# A helical minibinder against an AraC-like DNA-binding protein

The surface this binder covers is a long, mostly helical strip of a bacterial AraC-like DNA-binding protein, with aromatic patches on either side of a cluster of charged residues. The 80-residue minibinder lays its second helix along it. All structures and binding effects here come from computation rather than measurement.

Target: MLRLIEADLDRDLSLAVLADESGYSRSHFLRMFRSATGFTPHQYLVFRRIEKAKSLMKNSKATLVEIALDCGFSSHAHFTRVFQRTLNVAPSYFRRHL

Starting binder, our first working design: SPEKELEEMEEEMKELKKELKELVKEYKKAQAAAESSGDSDGDHDEKELIQIADEIQKVQVEIIKQRVKIFLLKIKQQKQ

Backbone model:
Amino acid sequence: MLRLIEADLDRDLSLAVLADESGYSRSHFLRMFRSATGFTPHQYLVFRRIEKAKSLMKNSKATLVEIALDCGFSSHAHFTRVFQRTLNVAPSYFRRHL
Amino acid sequence: SPEKELEEMEEEMKELKKELKELVKEYKKAQAAAESSGDSDGDHDEKELIQIADEIQKVQVEIIKQRVKIFLLKIKQQKQ
């Protein structure tokens, strides 16, 4: 179960599976998850996507558009907003100062 | 031994929270220093702030990962 979470969080279905295995309703599972962790499962996925994006910026020459799509964001604009909210700097500015 | 694994996770959590507190203090110091130097070309100051913010975010992610692991382990132990 823990290995599935770490391996498949880029694929949102793992949380539905975890809720079903728990024996709780999905809504009850999400409330318990948020109470215990401080985050919704979606917020946790977003943090993991930003972590992957930072790694790609450091370790590749991919463009920010390519990185956004590879990390599962719907667009470069969406990625930029989330990145700025998380790190308080634009992705291009962050990459320039790596 | 799930119980031993949980104890190790809780101890690691304490260390991560301690590291986060230290990084936040470091960030505030760097931010205040950058504001005091004011009008200079602040590429060094900006790079330092970005590096600390990156470390803060990395530690925050690890804390969240550990909370998720602990939550799921406790659920598995109780529901079987």

## Round 1: arginine in place of Val61, histidine in place of Lys79

This variant's predicted binding is weaker than the working design's. Val61 sits just within reach of target Phe47, Arg48 and Glu51, while Lys79 rests on target Ser22. Arginine may crowd that central site, but the variant cannot be placed reliably, so neither edit can be singled out.

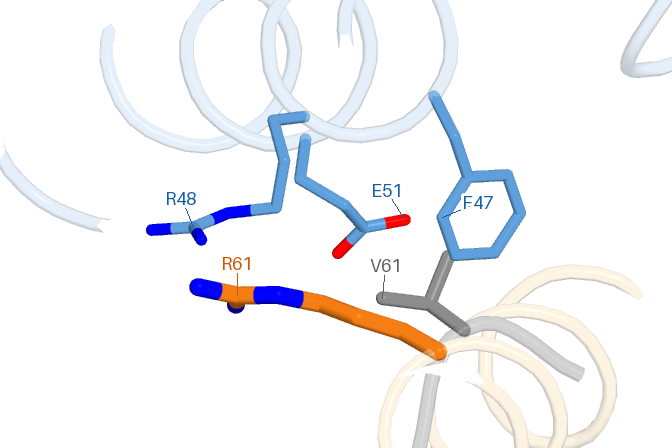
Arginine in place of Val61, with the old side chain gray, the new one orange, and target Phe47, Arg48 and Glu51 blue. These views use one predicted model apiece and draw its polar contacts as dashes; only those that persist from model to model count as bonds in the text.

## Round 2: asparagine in place of Asp54, isoleucine in place of Leu72

The prediction marks this pair as probably neutral. Asn54 trades a salt bridge to target Lys54 for a hydrogen bond, and position 72 shifts from target Leu2 and Ile5 to Leu15 and Leu18, exchanging one hydrophobic contact patch for another. Neither edit is kept.

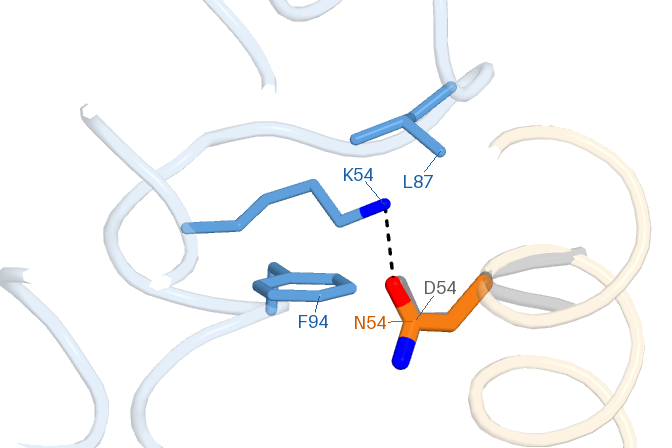
Asparagine in place of Asp54, beside target Lys54, Leu87 and Phe94.

## Round 3: valine in place of Met9, tyrosine in place of Arg67, aspartate in place of Leu72

Think of these edits as a predicted downgrade. Tyr67 lies against target Phe33, Ala36 and Thr37 but loses arginine's hydrogen bond to the Thr37 backbone. Asp72 leaves target Leu2 and Ile5 for Met1, and its charge plausibly suits this greasy area poorly. Position 9 stays off the interface.

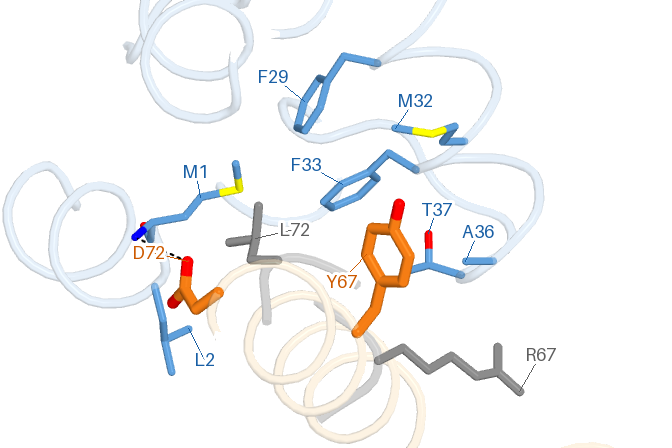
Tyrosine in place of Arg67 and aspartate in place of Leu72, with target Met1, Leu2, Phe33 and Thr37.

## Round 4: methionine in place of Gln57, aspartate in place of Arg67

Following these edits, the target is expected to be bound far worse. Gln57 hydrogen-bonds to target Lys54, and Arg67 to the backbone of target Thr37. Neither replacement seems suited to those roles, though there is no dependable model of the complex to check.

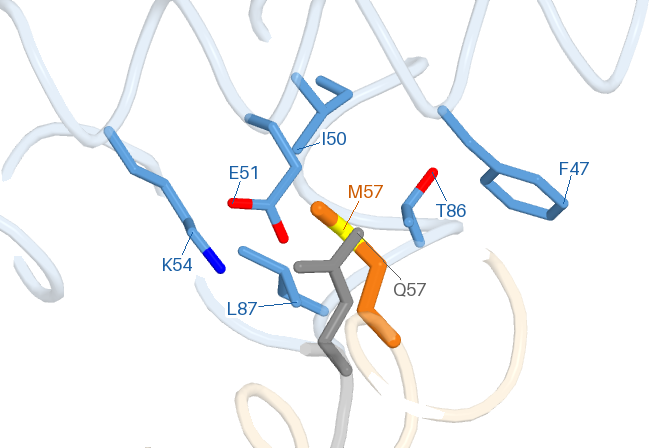
Methionine in place of Gln57, near target Lys54, Thr86 and Leu87.

## Round 5: arginine in place of Glu62, alanine in place of Val68

Here the computed binding is far weaker than the working design's. Glu62 has no lasting target contact, whereas Val68 nestles against target Phe33 and Tyr44. I suspect alanine leaves a hollow there, but the edits come together and the variant's placement is uncertain.

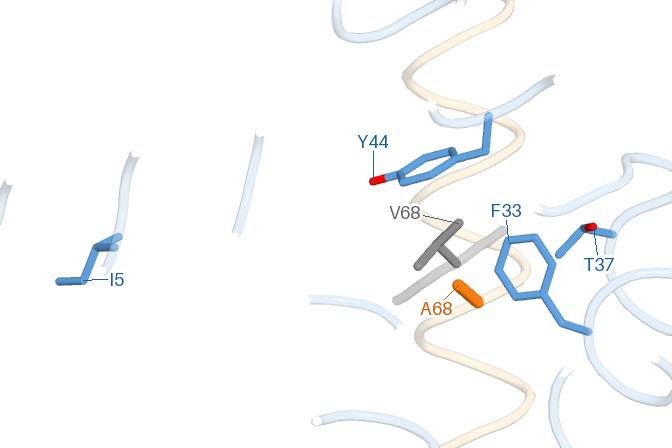
Alanine in place of Val68, near target Phe33, Thr37 and Tyr44.

## Round 6: proline in place of Asp54, glutamate in place of Lys65

This reads as a probably neutral change in predicted binding. Glu65 turns a like-charge encounter with target Arg48 into a salt bridge. Proline, awkward in a helix, gives up target Lys54 and Phe94. Gain and loss may cancel, and the working design stands.

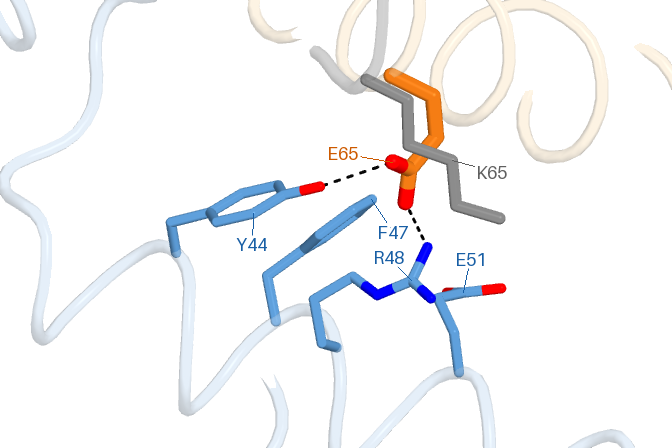
Glutamate in place of Lys65, beside target Tyr44 and Arg48.

## Round 7: glutamate in place of Lys65, methionine in place of Phe71

Consider this pair neutral for modelled binding. Glu65 again bridges to target Arg48 and hydrogen-bonds to Tyr44, but approaches the like charge of target Glu6. Met71 retains target Phe29, Met32 and Ala36 while losing Phe33. The pair is not adopted.

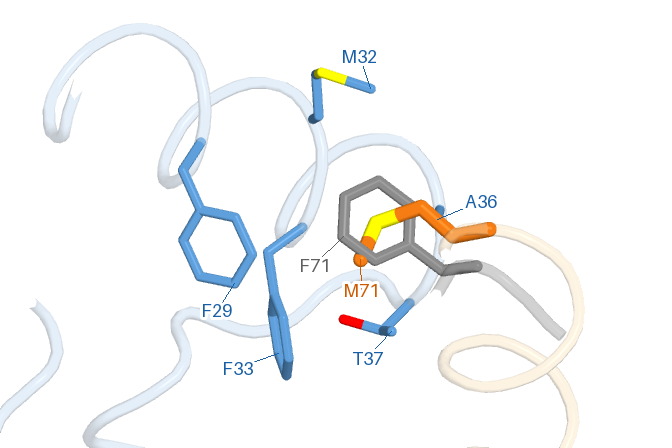
Methionine in place of Phe71, among target Phe29, Met32, Phe33 and Ala36.

## Round 8: aspartate in place of Glu5, tryptophan in place of Lys79

With these edits, the target is predicted to be bound about as well as before. Lys79 touches only target Ser22; tryptophan adds Met1, Glu21 and a hydrogen bond to the Ser22 backbone, to no evident benefit. Binder position 5 is off the interface. We stay with the starting sequence.

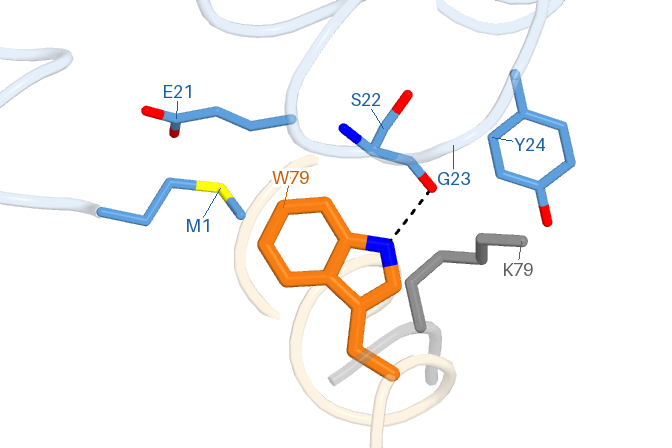
Tryptophan in place of Lys79, beside target Met1, Glu21 and Ser22.

## Round 9: serine in place of Gln57, arginine in place of Gln60

This variant's predicted binding is stronger, and it becomes the working design. Ser57 gives up glutamine's packing against target Thr86 and Leu87 but hydrogen-bonds to Glu51 as well as Lys54. Binder Asp54 gains a salt bridge to target Lys58, and binder Val61 settles against target Glu51. The shorter side chain may let the helix sit closer, although Arg60, despite having no steady contact, could also contribute.

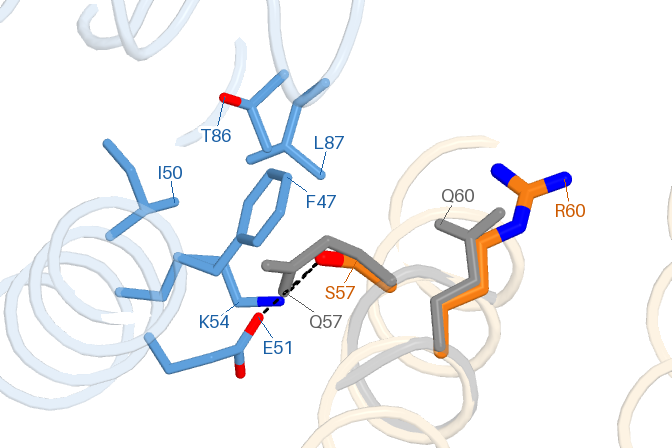
Serine in place of Gln57 and arginine in place of Gln60, with target Glu51, Lys54, Thr86 and Leu87.

## Round 10: histidine in place of Asp54, leucine in place of Phe71

The prediction points to a much worse binder. His54 still touches target Lys54 and Phe94 but forfeits the salt bridges to target Lys54 and Lys58. Leu71 no longer reaches target Phe29. Either loss could matter.

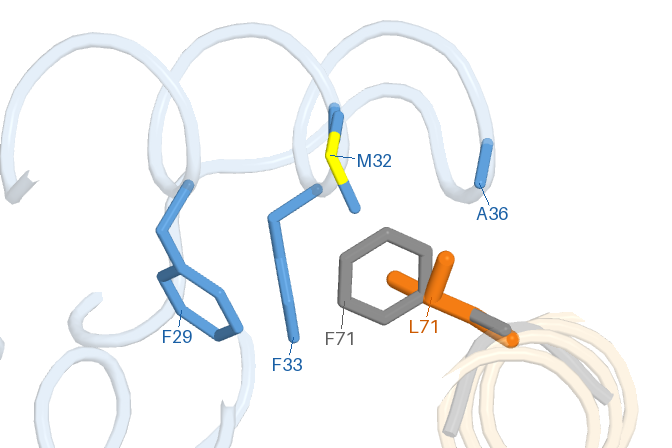
Leucine in place of Phe71, among target Phe29, Met32, Phe33 and Ala36.

## Round 11: valine in place of binder Lys58, tyrosine in place of Ile75

Think of this as a large predicted downgrade. Val58 removes a like charge near target Lys58. Tyr75 keeps isoleucine's contacts with target Ser22 and Tyr24, adding Phe29 and hydrogen bonds to Ser22. Binder Leu72 loses target Met1, but the contacts hardly explain so large a drop.

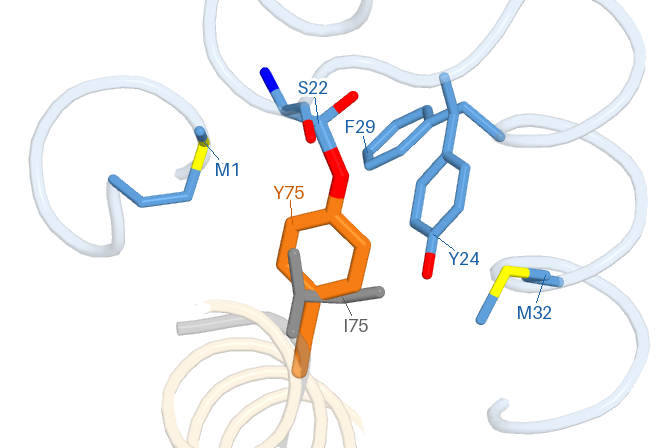
Tyrosine in place of Ile75, beside target Ser22, Tyr24 and Phe29.

## Round 12: isoleucine in place of Lys65, glutamate in place of Val68, histidine in place of Lys79

After these edits, the target is expected to be bound far worse. The old lysines lie against target Tyr44 and Ser22, and Val68 against target Phe33, Thr37 and Tyr44. Burying a carboxylate among those rings is my main suspect, but three edits and no trustworthy arrangement leave that unproven.

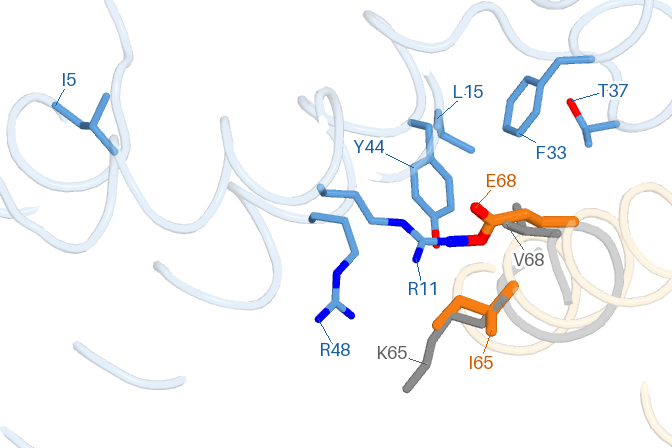
Glutamate in place of Val68 and isoleucine in place of Lys65, with target Phe33, Thr37, Tyr44 and Arg48.

## Round 13: serine in place of Asp54, glutamate in place of Lys65

Computed binding is stronger for this variant, and both edits carry forward. Ser54 loses aspartate's salt bridges yet hydrogen-bonds to target Lys54 and stays against Phe94. Glu65 replaces repulsion from target Arg48 with a salt bridge. Since Glu65 also appears in two neutral pairs, the gain seems to depend on serine or on the combination.

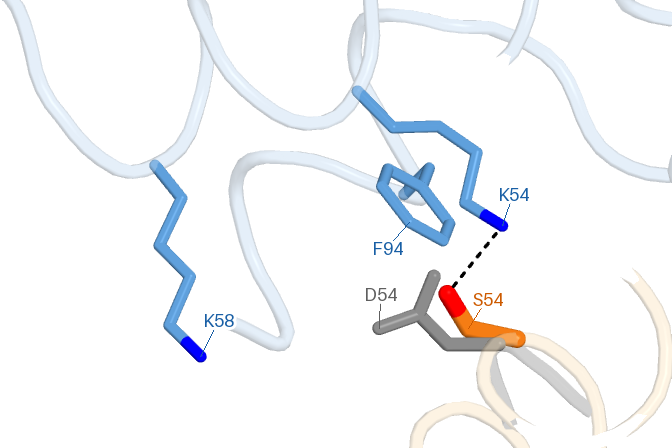
Serine in place of Asp54, beside target Lys54, Lys58 and Phe94.

## Round 14: alanine in place of Ser40, alanine in place of Glu46, threonine in place of binder Lys58

By prediction this is probably a better binder, and it becomes the working design. Thr58 hydrogen-bonds to target Glu51 and Lys54, which the lysine only grazes, plausibly firming up the polar centre. Ala46 exchanges a hydrogen bond to target Tyr93 for contact with His97, and Ala40 sits in a loop off the interface. The credit cannot be divided among them.

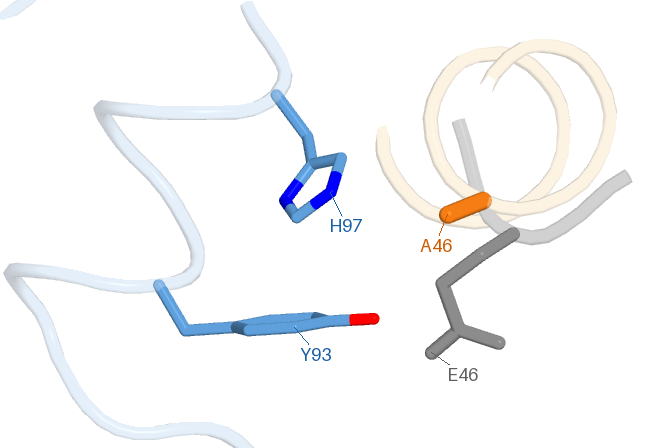
Alanine in place of Glu46, near target Tyr93 and His97.

## Round 15: arginine in place of Lys47, glycine in place of Lys79

Regard this pair as neutral for predicted binding; it is not kept. Arg47 leans on target His97, which lysine only brushes, while Gly79 lets go of target Glu21 and Ser22. With tryptophan also tolerated at 79, that end of the helix seems to contribute little.

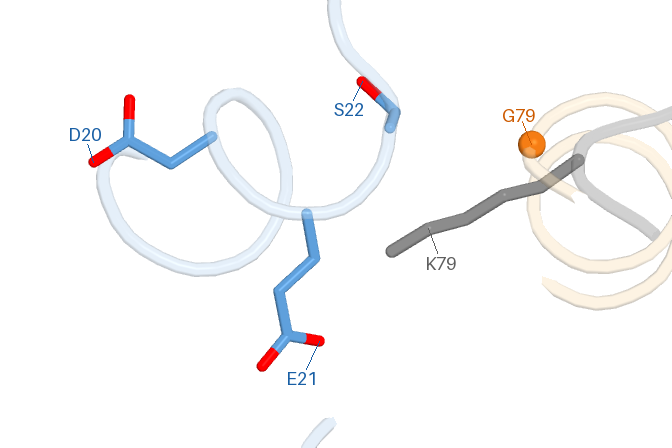
Glycine in place of Lys79, near target Asp20, Glu21 and Ser22.

## Round 16: phenylalanine in place of Ile50, valine in place of Leu72

Following these edits, the target is predicted to be bound less well. Phe50 meets the same target residues as isoleucine (Val89, Tyr93, Phe94 and His97), but binder Ala46 and Ser54 lose contacts, as though the ring wedges them away. Val72 also changes partners, from a glancing touch on target Phe29 to Leu18.

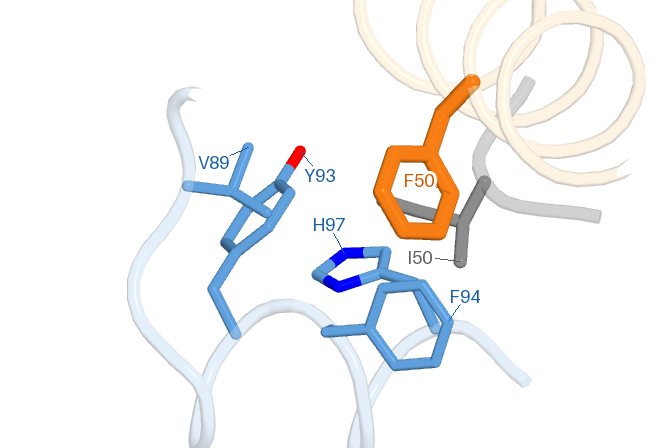
Phenylalanine in place of Ile50, among target Val89, Tyr93, Phe94 and His97.

## Round 17: arginine in place of Ala46, valine in place of Lys69

This variant's modelled binding is weaker than the working design's. Arg46 leaves target His97 to hydrogen-bond with Tyr93, and binder Ile50 loses target Val89, perhaps displaced by the longer side chain. Val69 gains a contact with target Leu2 that lysine lacks, evidently without rescuing the pair.

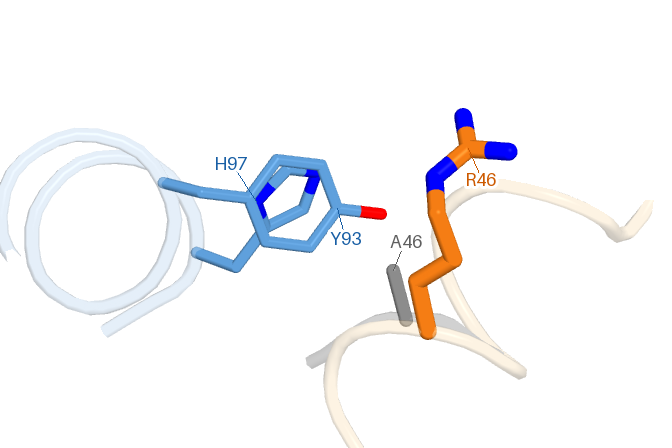
Arginine in place of Ala46, near target Tyr93 and His97.

## Round 18: lysine in place of Arg67, isoleucine in place of Val68

The prediction marks this as probably a better binder, and both edits are kept. Lys67 rests on target Thr37 just as arginine does. Ile68 loses that threonine but holds target Phe33 and Tyr44, and binder Glu65 gains a hydrogen bond to the tyrosine. The extra carbon may fill the space between the rings better, though neither edit is tested alone.

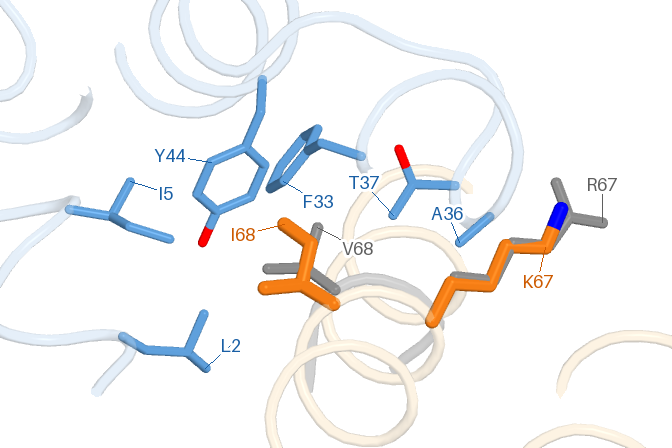
Isoleucine in place of Val68 and lysine in place of Arg67, with target Phe33, Thr37 and Tyr44.

## Round 19: valine in place of Leu49, methionine in place of Phe71

Think of these as neutral edits for predicted binding, leaving the working design unchanged. Position 49 has no steady target contact. Met71 covers target Phe29, Met32, Phe33 and Ala36 just as phenylalanine does, suggesting that a long, flexible hydrophobe can stand in for the ring.

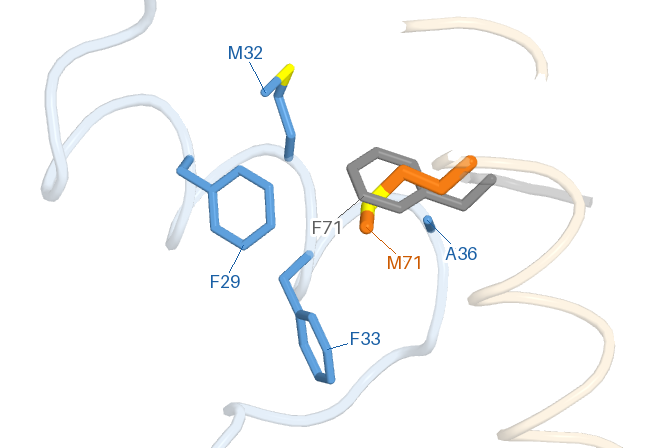
Methionine in place of Phe71, with target Phe29, Met32, Phe33 and Ala36.

## The final design

The best design is that of round 18, which also carries the edits of rounds 9, 13 and 14. It is predicted to bind far better than the start, with a confidently modelled interface.

Final binder: SPEKELEEMEEEMKELKKELKELVKEYKKAQAAAESSGDADGDHDAKELIQIASEISTVRVEIIEQKIKIFLLKIKQQKQ

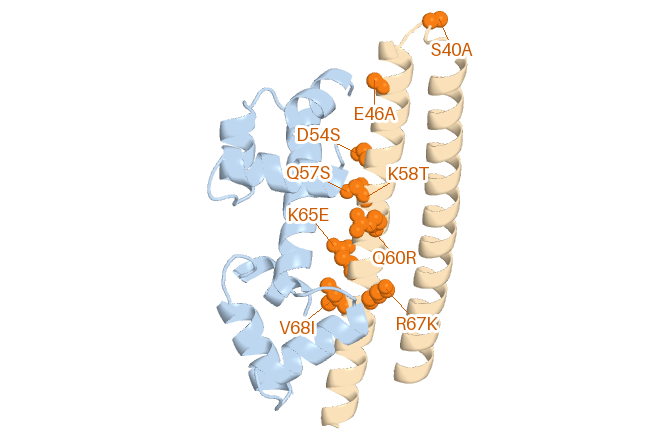
The whole final complex, with the target pale blue, the binder pale orange, and side chains that differ from the start as orange spheres.

## What this target wants from a binder

The predictions favor a helix with hydrophobic side chains flanking a small, polar centre. Binder Ile50 covers target Val89, Tyr93 and Phe94, with a small alanine nearby at 46. On the other side, binder Val61, Ile64, Ile68 and Phe71 follow the target's aromatic track from Phe47 through Tyr44 and Phe33 to Phe29. Methionine appears acceptable at 71.

Between these patches, the favored designs put short hydroxyl side chains at binder positions 54, 57 and 58 to hydrogen-bond with target Glu51 and Lys54. They also pair Glu65 with target Arg48 and keep lysine or arginine at 67.

Because the edits come in groups, the warnings are inferences. The predictions argue against shrinking or charging position 68, placing leucine at 71 or acids at 67 and 72, and adding bulk at 46, 50, 54, 61 or 75. Extra contacts at position 79 bring no evident predicted gain.